# Mutating a minibinder against a DUF3795 protein

A phenylalanine in a loop of the target, a bacterial DUF3795 domain-containing protein, offers its ring to the first helix of a 63-residue minibinder.

Target sequence: MVKSMVSKEYRRKCADFSLCGLNCCLCPRFHTEGSSKCPGCGGPDFFLKHPSCAVITCNKKHQNVEYCFECSVYPCERYQAPSEADSFISYQNVLQDQAKAKMDLQNYLEELTEKHKILGELIADYNDGKSKGFYCLAVNLLPLAVLNNMMDKIHHMDRINCKGSAEEAVRLLKAEADSLNIQLVLRKAKKD

Starting binder: MSARRRRLVELHREFILDQNEQNGDDETGLTLTPEELEDPEYLWEIATRGAPQYDPENDEEDQ

Predicted complex (target, then binder):
């Protein structure tokens, strides 16, 4: 019998926002072309692209919910404290984002869709060859209202024939992050 | 190292190489040095560390 990769399939209705509260559609690996592209949590062939996940394993054994905040014991031990380390996507806002989504999931997903559109525009139209990962991180961590104001400003610059729109976008995003005391960096685990 | 882990390390390395070409500065923490890129154990750690939910018990059997 041929051992099938399909036997490890894990599919969710919305791969853009993960079981555990990550904004997969804002992840740099989601926005990579080629074989390393991530389909989002529960997207097609997820485990061909992604290491095994204890949250998914837990969910399959117990309640098989779409989001952890739908579980009857949420917030479980996994959500008692913020993560102190990141991967290629930030965990800084996971608890906050889950809280928002639990309160009003439809509104959360609508706001996430707007962020996804902004990120797509920055990558496609404001690509300076060196800021793609920065845009992913900034759009993920900054409030939508801040992002909308920034987009309005750079759209106005384009209308007056400004060639520095990408440099200005980066500068504005950094300034807003500093003003809000938000660190636009992926946190590394302490070495031990 | 299992065949599955070796494949995932390769995919992560390909992802980072692509990001190195598109990220000029290491201000965000996405880029890796050449020494780090040639270290499969480190690549595996960074591929799994940002997911405190990594499940080593169920990662051995794929292929």
């Amino acid at each position: 019998m041929v051992k099938s990769m399909v036997s490890k399939e894990y599919r969710r209705k919305c791969a853009d926002f993960s079981l555990c509260g990550l904004n997969c559609c804002l992840c740099p690996r989601f926005h990579t072309e080629g074989s390393s592209k991530c389909p989002g949590c529960g997207g097609p062939d997820f485990f061909l692209k992604h290491p095994s996940c204890a949250v998914i394993t837990c969910n399959k054994k117990h309640q098989n919910v779409e989001y952890c905040f739908e579980c009857s014991v949420y917030p479980c031990e996994r959500y008692q404290a913020p993560s102190e380390a990141d991967s290629f996507i930030s965990y800084q806002n996971v608890l906050q984002d889950q809280a928002k989504a639990k309160m009003d999931l439809q509104n959360y997903l609508e706001e996430l869709t707007e962020k996804h559109k902004i990120l797509g525009e920055l990558i496609a139209d404001y690509n300076d060859g060196k800021s793609k990962g920065f845009y992913c991180l900034a759009v993920n961590l900054l409030p939508l209202a801040v992002l909308n104001n920034m987009m309005d400003k750079i759209h106005h610059m384009d209308r007056i024939n400004c060639k520095g729109s990408a440099e200005e976008a980066v500068r504005l995003l950094k300034a807003e992050a500093d003003s809000l005391n938000i660190q636009l960096v992926l946190r590394k685990a302490k070495k031990d | 190292m299992s065949a599955r882990r070796r494949r995932l390390v390769e995919l992560h390395r390909e992802f980072i190489l692509d990001q190195n070409e598109q990220n000029g500065d290491d201000e965000t923490g996405l880029t890796l040095t050449p020494e780090e890129l040639e270290d499969p154990e480190y690549l595996w750690e960074i591929a799994t560390r940002g997911a405190p939910q990594y499940d080593p018990e169920n990662d051995e059997e794929d292929q």

That residue is target Phe88. All structures and binding effects here are model predictions, and experiments might show otherwise. Each trial mutates the current lead, initially the starting binder, and is compared with it.

## Trial 1: His12 to Phe

Binder His12, in helix 1, rests against target Phe88. What does a different ring do?

Result: The mutation is predicted to improve binding and is carried forward. Phe12 also meets target Phe88, and its less polar ring probably suits that hydrophobic neighbor better.

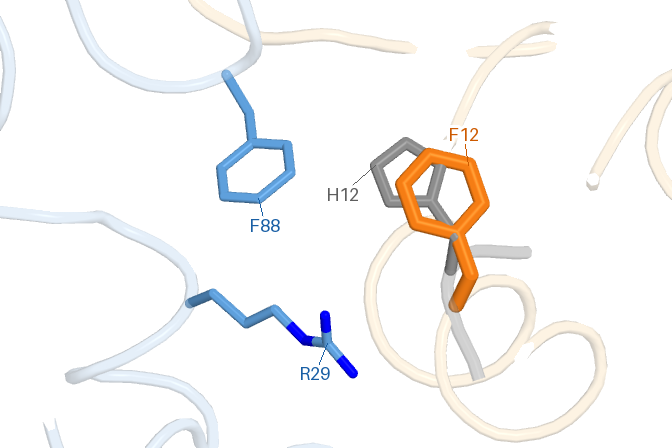
His12 to Phe, with the old side chain gray, the new one orange, and target Arg29 and Phe88 blue. The close-ups each come from a single predicted structure, whose polar contacts are dashed; some don't hold up in repeat predictions, and the text doesn't count them.

## Trial 2: Ala47 to Gly

Binder Ala47, in helix 3, has no lasting target contact. Does its methyl group matter?

Result: Predicted binding is about the same, so alanine stays. Glycine only grazes target Pro51, Ser87 and Phe88.

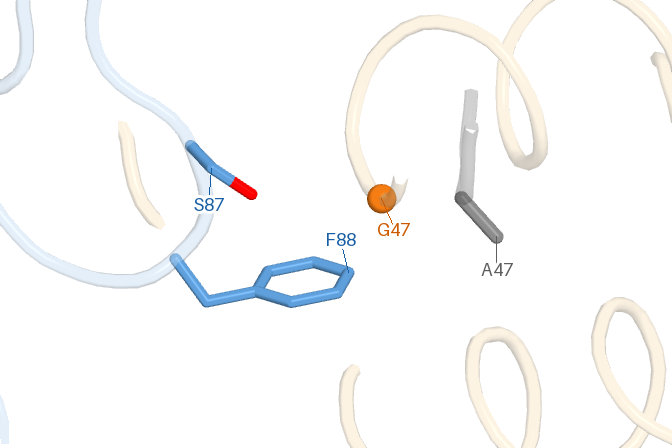
Ala47 to Gly beside target Ser87 and Phe88.

## Trial 3: Phe12 to Glu, Gln22 to Tyr, Pro52 to Thr

Binder Phe12 touches target Phe88, Gln22 in helix 1 pairs its backbone with target Ser131 and Lys132, and loop residue Pro52 lacks a steady partner. What follows from replacing them?

Result: The variant is predicted to bind more weakly and is dropped. Glu12 forms a salt bridge with target Arg29, while the backbones of Tyr22 and Thr52 bond to target Lys130 and Arg78, respectively. Lost ring packing may outweigh these gains, though no mutation is isolated.

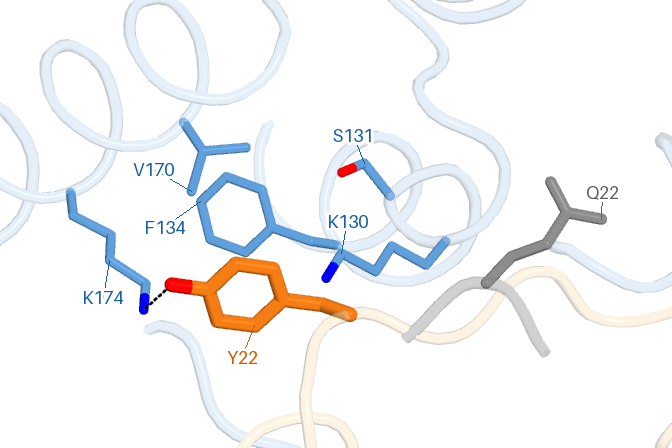
Gln22 to Tyr near target Lys130 and Ser131, with the old binder laid onto the new pose.

## Trial 4: Phe15 to Leu

In helix 1, binder Phe15 lies against target Pro28, Arg29, Thr32 and Phe88. How does leucine compare?

Result: Leucine is expected to reduce affinity, so Phe15 stays. The smaller side chain loses target Thr32, suggesting that the ring's reach matters.

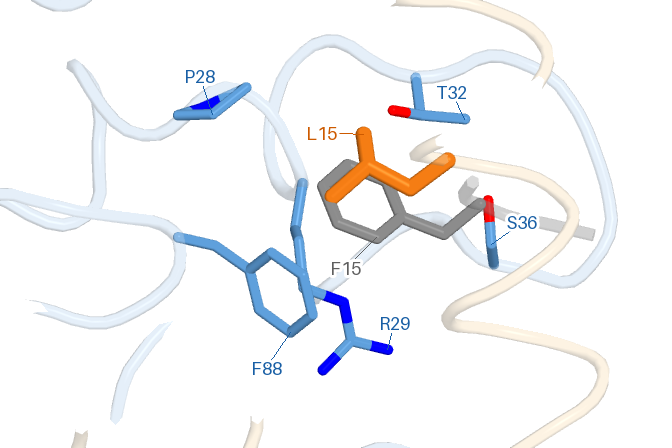
Phe15 to Leu among target Pro28, Arg29, Thr32 and Phe88.

## Trial 5: Arg4 to Lys, Leu11 to Gln

In helix 1, binder Arg4 hydrogen-bonds to the backbone of target Phe47 and His50, and Leu11 contacts target Ser35, Ser36 and Lys49. What do these swaps do?

Result: They are predicted to impair binding and are discarded. Lys4 loses those bonds and sits near the similarly charged target Lys8, a plausible penalty. Gln11 keeps target Ser36 and bonds to the backbone of target Leu48.

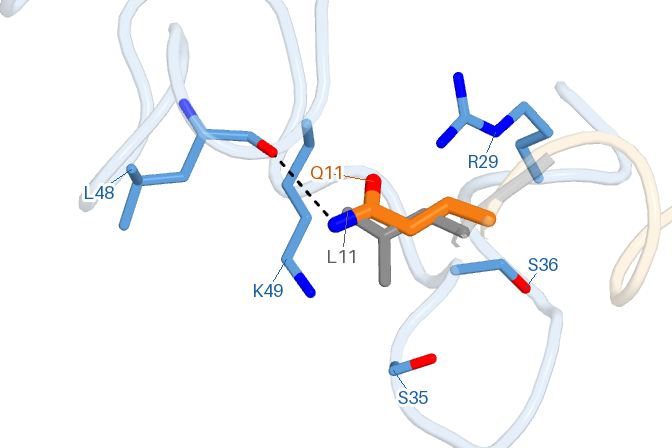
Leu11 to Gln near target Ser35, Ser36, Leu48 and Lys49.

## Trial 6: Phe12 to Leu, Phe15 to Gln, Arg49 to Trp

Both binder phenylalanines meet target Phe88, while Arg49 in helix 3 brushes target Ala189. How does this combination fare?

Result: It is far less likely to bind, by the model, and is dropped. Leu12 and Gln15 still touch target Phe88, Gln15 bonds to target Ser36, and Trp49 leans on target Ala189. Removing both rings may explain the large loss.

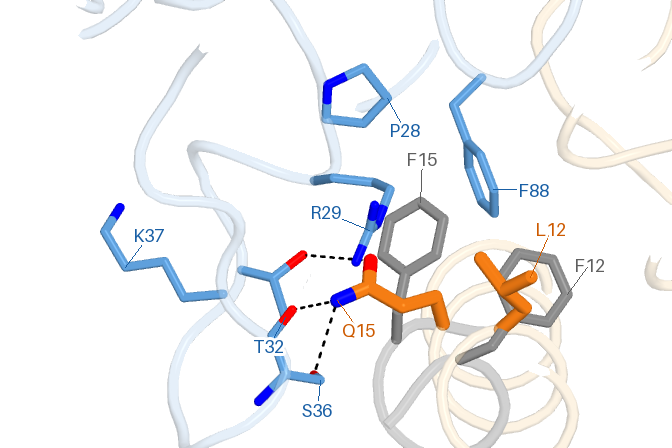
Phe15 to Gln and Phe12 to Leu near target Arg29, Ser36 and Phe88.

## Trial 7: Ala51 to Val, Asp59 to Glu, Glu60 to Leu

In the binder's tail loop, Ala51 has no steady partner, Asp59 hydrogen-bonds to target Ser52, and Glu60 skims target Lys8. Does mutating them matter?

Result: Expected affinity hardly moves, and the current lead stands. Glu59 preserves the bonds to target Ser52, while Val51 and Leu60 make little or no contact.

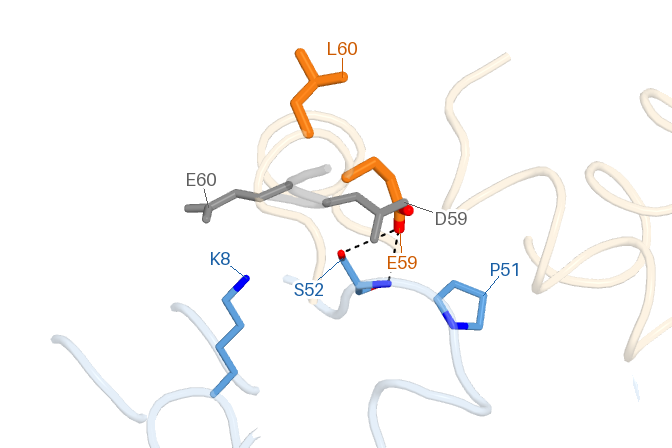
Asp59 to Glu and Glu60 to Leu near target Lys8 and Ser52.

## Trial 8: Arg4 to Ala, Pro52 to Ala, Asp55 to Thr

Binder Arg4 bonds to the target backbone, Pro52 has no lasting contact, and loop residue Asp55 touches target Ala54. What happens without these side chains?

Result: The mutations are predicted to diminish binding and are not kept. Ala4 and Thr55 lose steady contact, a likely cause, and Ala52 merely grazes target Ala54.

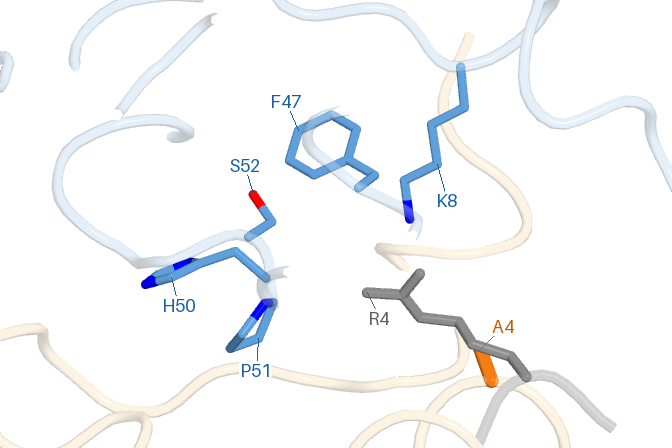
Arg4 to Ala near target Phe47 and His50.

## Trial 9: Ala51 to Asn, Gln53 to Arg

Binder Ala51 lacks a steady partner, while loop residue Gln53 touches target Val55 and pairs its backbone with target Ala54. What do asparagine and arginine bring?

Result: Weaker binding is predicted, so neither is kept. Asn51 gains a hydrogen bond to target Tyr91 and Arg53 adds packing against target Tyr79, so the contacts do not explain the loss.

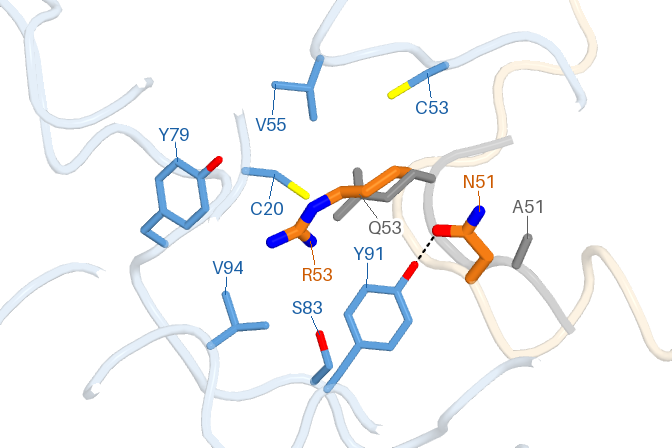
Gln53 to Arg and Ala51 to Asn near target Val55, Tyr79 and Tyr91.

## Trial 10: Arg4 to Ile, Ala51 to Leu, Asp59 to Tyr

Binder Arg4 bonds to target Phe47 and His50, Asp59 bonds to target Ser52, and Ala51 has no lasting contact. How do more hydrophobic residues fare?

Result: They are expected to reduce affinity and are discarded. Ile4 meets target Met5, Leu51 makes only glancing contacts, and Tyr59 bonds to the backbone of target Phe47, His50 and Ser52. Losing arginine may again contribute.

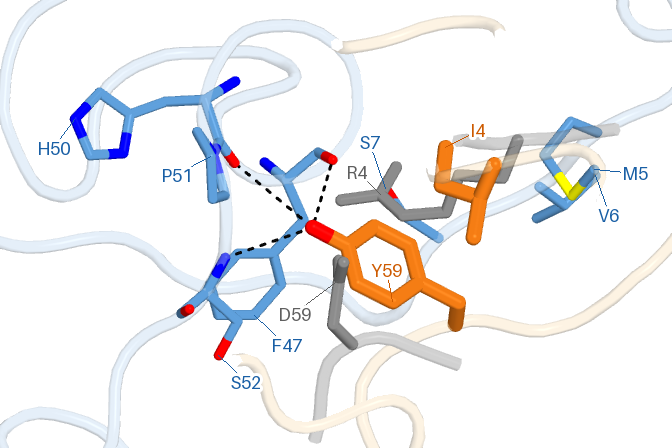
Asp59 to Tyr and Arg4 to Ile near target Met5, Phe47 and Ser52, with the old binder laid onto the new pose.

## Trial 11: Ile16 to Tyr, Pro52 to Trp

Neither binder Ile16, in helix 1, nor Pro52 touches the target steadily. What do large rings do here?

Result: The variant is predicted to bind more tightly and becomes the current lead. Tyr16 reaches target Phe88, and Trp52 reaches target Tyr91. Added aromatic packing probably helps, though the credit cannot be divided.

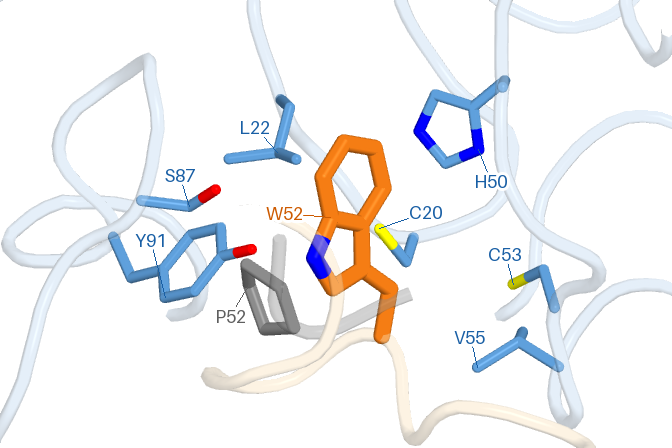
Pro52 to Trp near target Cys20, Val55 and Tyr91, with the old binder laid onto the new pose.

## Trial 12: Arg49 to Pro

Binder Arg49 now contacts target Ala85 and Asp86, bonding to the latter's backbone. What does proline change?

Result: Modelled binding is similar, and Arg49 stays. Proline loses the bond but adds contact with target Ser87 and Tyr91, perhaps an even trade.

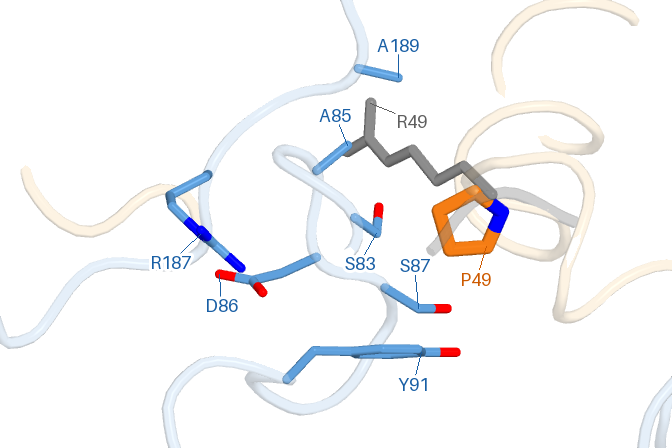
Arg49 to Pro near target Ala85, Asp86, Ser87 and Tyr91.

## Trial 13: Glu21 to Arg

Binder Glu21, in helix 1, brushes target Gly129. Does reversing its charge matter?

Result: Predicted affinity holds about level, and Glu21 remains. Arginine makes the same faint contact, so charge probably matters little here.

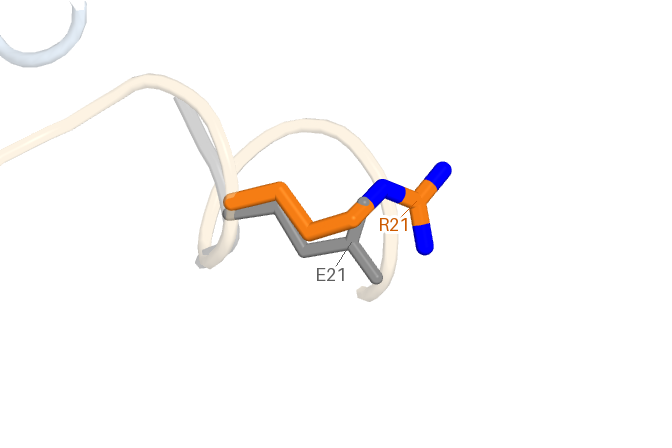
Glu21 to Arg, with no target residue close enough to draw.

## Trial 14: Asp25 to Pro, Leu30 to Ser, Gln53 to Glu

In the binder's loops, Asp25 lacks a steady partner, Leu30 rests on target Gly133 and Phe134, and Gln53 pairs with the backbone of target Ala54. What is the combined effect?

Result: The mutations are predicted to boost binding and are carried forward. Glu53 adds packing against target Cys53 and a hydrogen bond to target Tyr91, while Pro25 and Ser30 make little or no contact. The new bond or a proline-stiffened loop could help, but neither is tested alone.

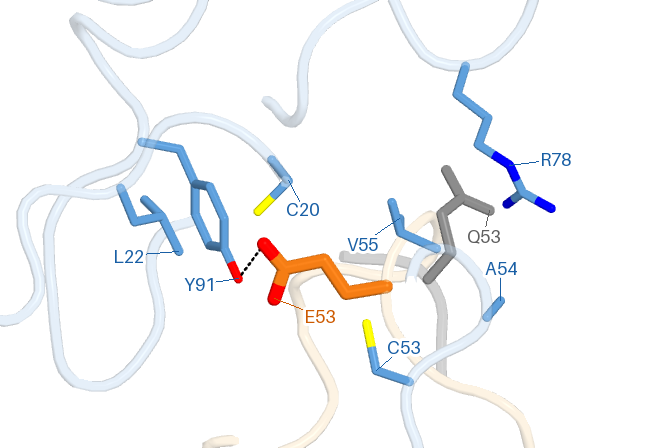
Gln53 to Glu near target Cys53, Ala54 and Tyr91.

## Trial 15: Glu14 to Asp

Binder Glu14, in helix 1, skims target Ser35 and Ser36. How does a shorter acid compare?

Result: Computed binding is essentially unchanged, so Glu14 stays. Aspartate only brushes target Ser36, consistent with a peripheral position.

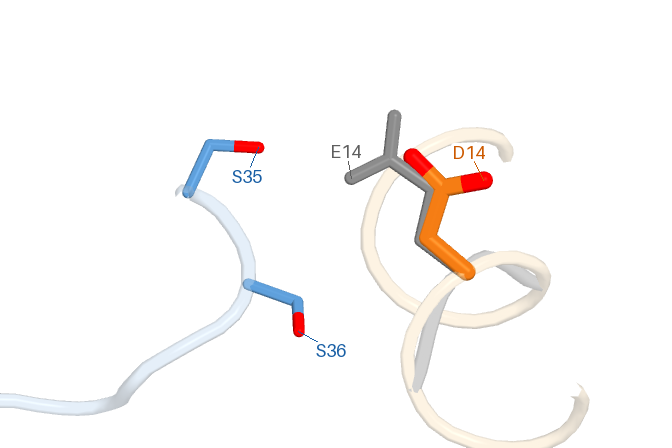
Glu14 to Asp beside target Ser35 and Ser36.

## Trial 16: Leu11 to Phe, Gln19 to Arg, Glu53 to Phe

Binder Leu11 contacts target Ser35, Ser36 and Lys49, Gln19 in helix 1 grazes target Pro28 and Lys132, and Glu53 bonds to target Tyr91. What does extra bulk do?

Result: It is predicted to impair binding greatly and is rejected. Phe11 keeps leucine's partners, Arg19 has no steady contact, and Phe53 meets target Cys20, Val55 and Tyr79. Losing the bond to target Tyr91 may contribute, as may lost contacts between helix 1 and target Thr32.

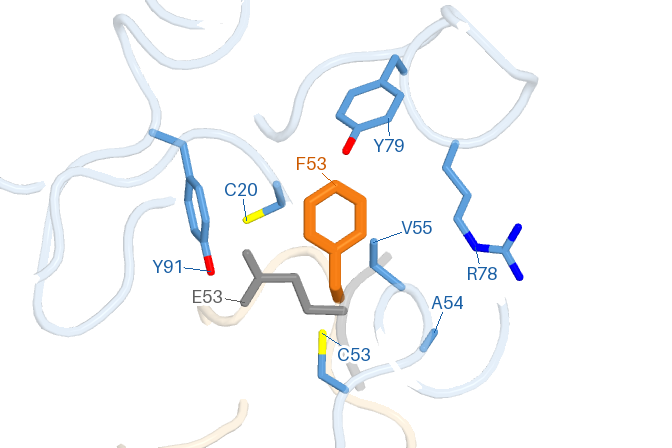
Glu53 to Phe near target Cys20, Val55, Tyr79 and Tyr91.

## The final design

The best design comes from trial 14 and is predicted to bind far more tightly than the start. It carries His12 to Phe, Ile16 to Tyr, Asp25 to Pro, Leu30 to Ser, Pro52 to Trp and Gln53 to Glu.

Final binder: MSARRRRLVELFREFYLDQNEQNGPDETGSTLTPEELEDPEYLWEIATRGAWEYDPENDEEDQ

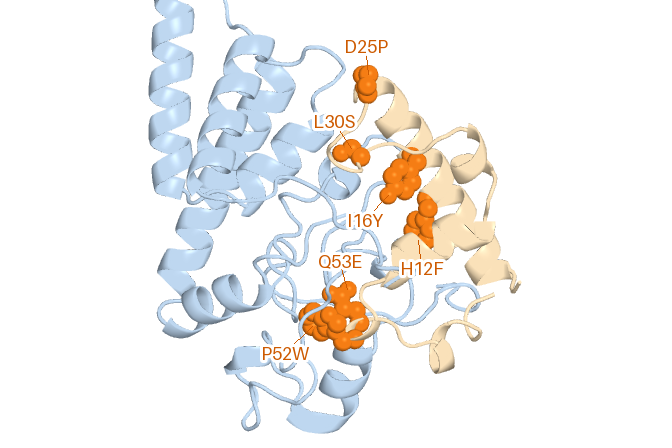
The final complex, with the target pale blue, the binder pale orange, and side chains that differ from the start as orange spheres.

## What this target wants

The predictions favor aromatic rings at binder positions 12, 15 and 16 around target Phe88, with single mutations supporting Phe12 and Phe15. Evidence from combined mutations favors a large ring at binder position 52, which finally nestles among target Val55, Tyr79 and Tyr91, and a hydrogen-bond acceptor such as glutamate at 53.

They also favor keeping binder Arg4 for its bonds to the target backbone, along with Leu11, Asp55 and an acid at 59, although none is tested alone. They argue against smaller or polar replacements for Phe12 and Phe15 and, less certainly, against arginine or phenylalanine at 53.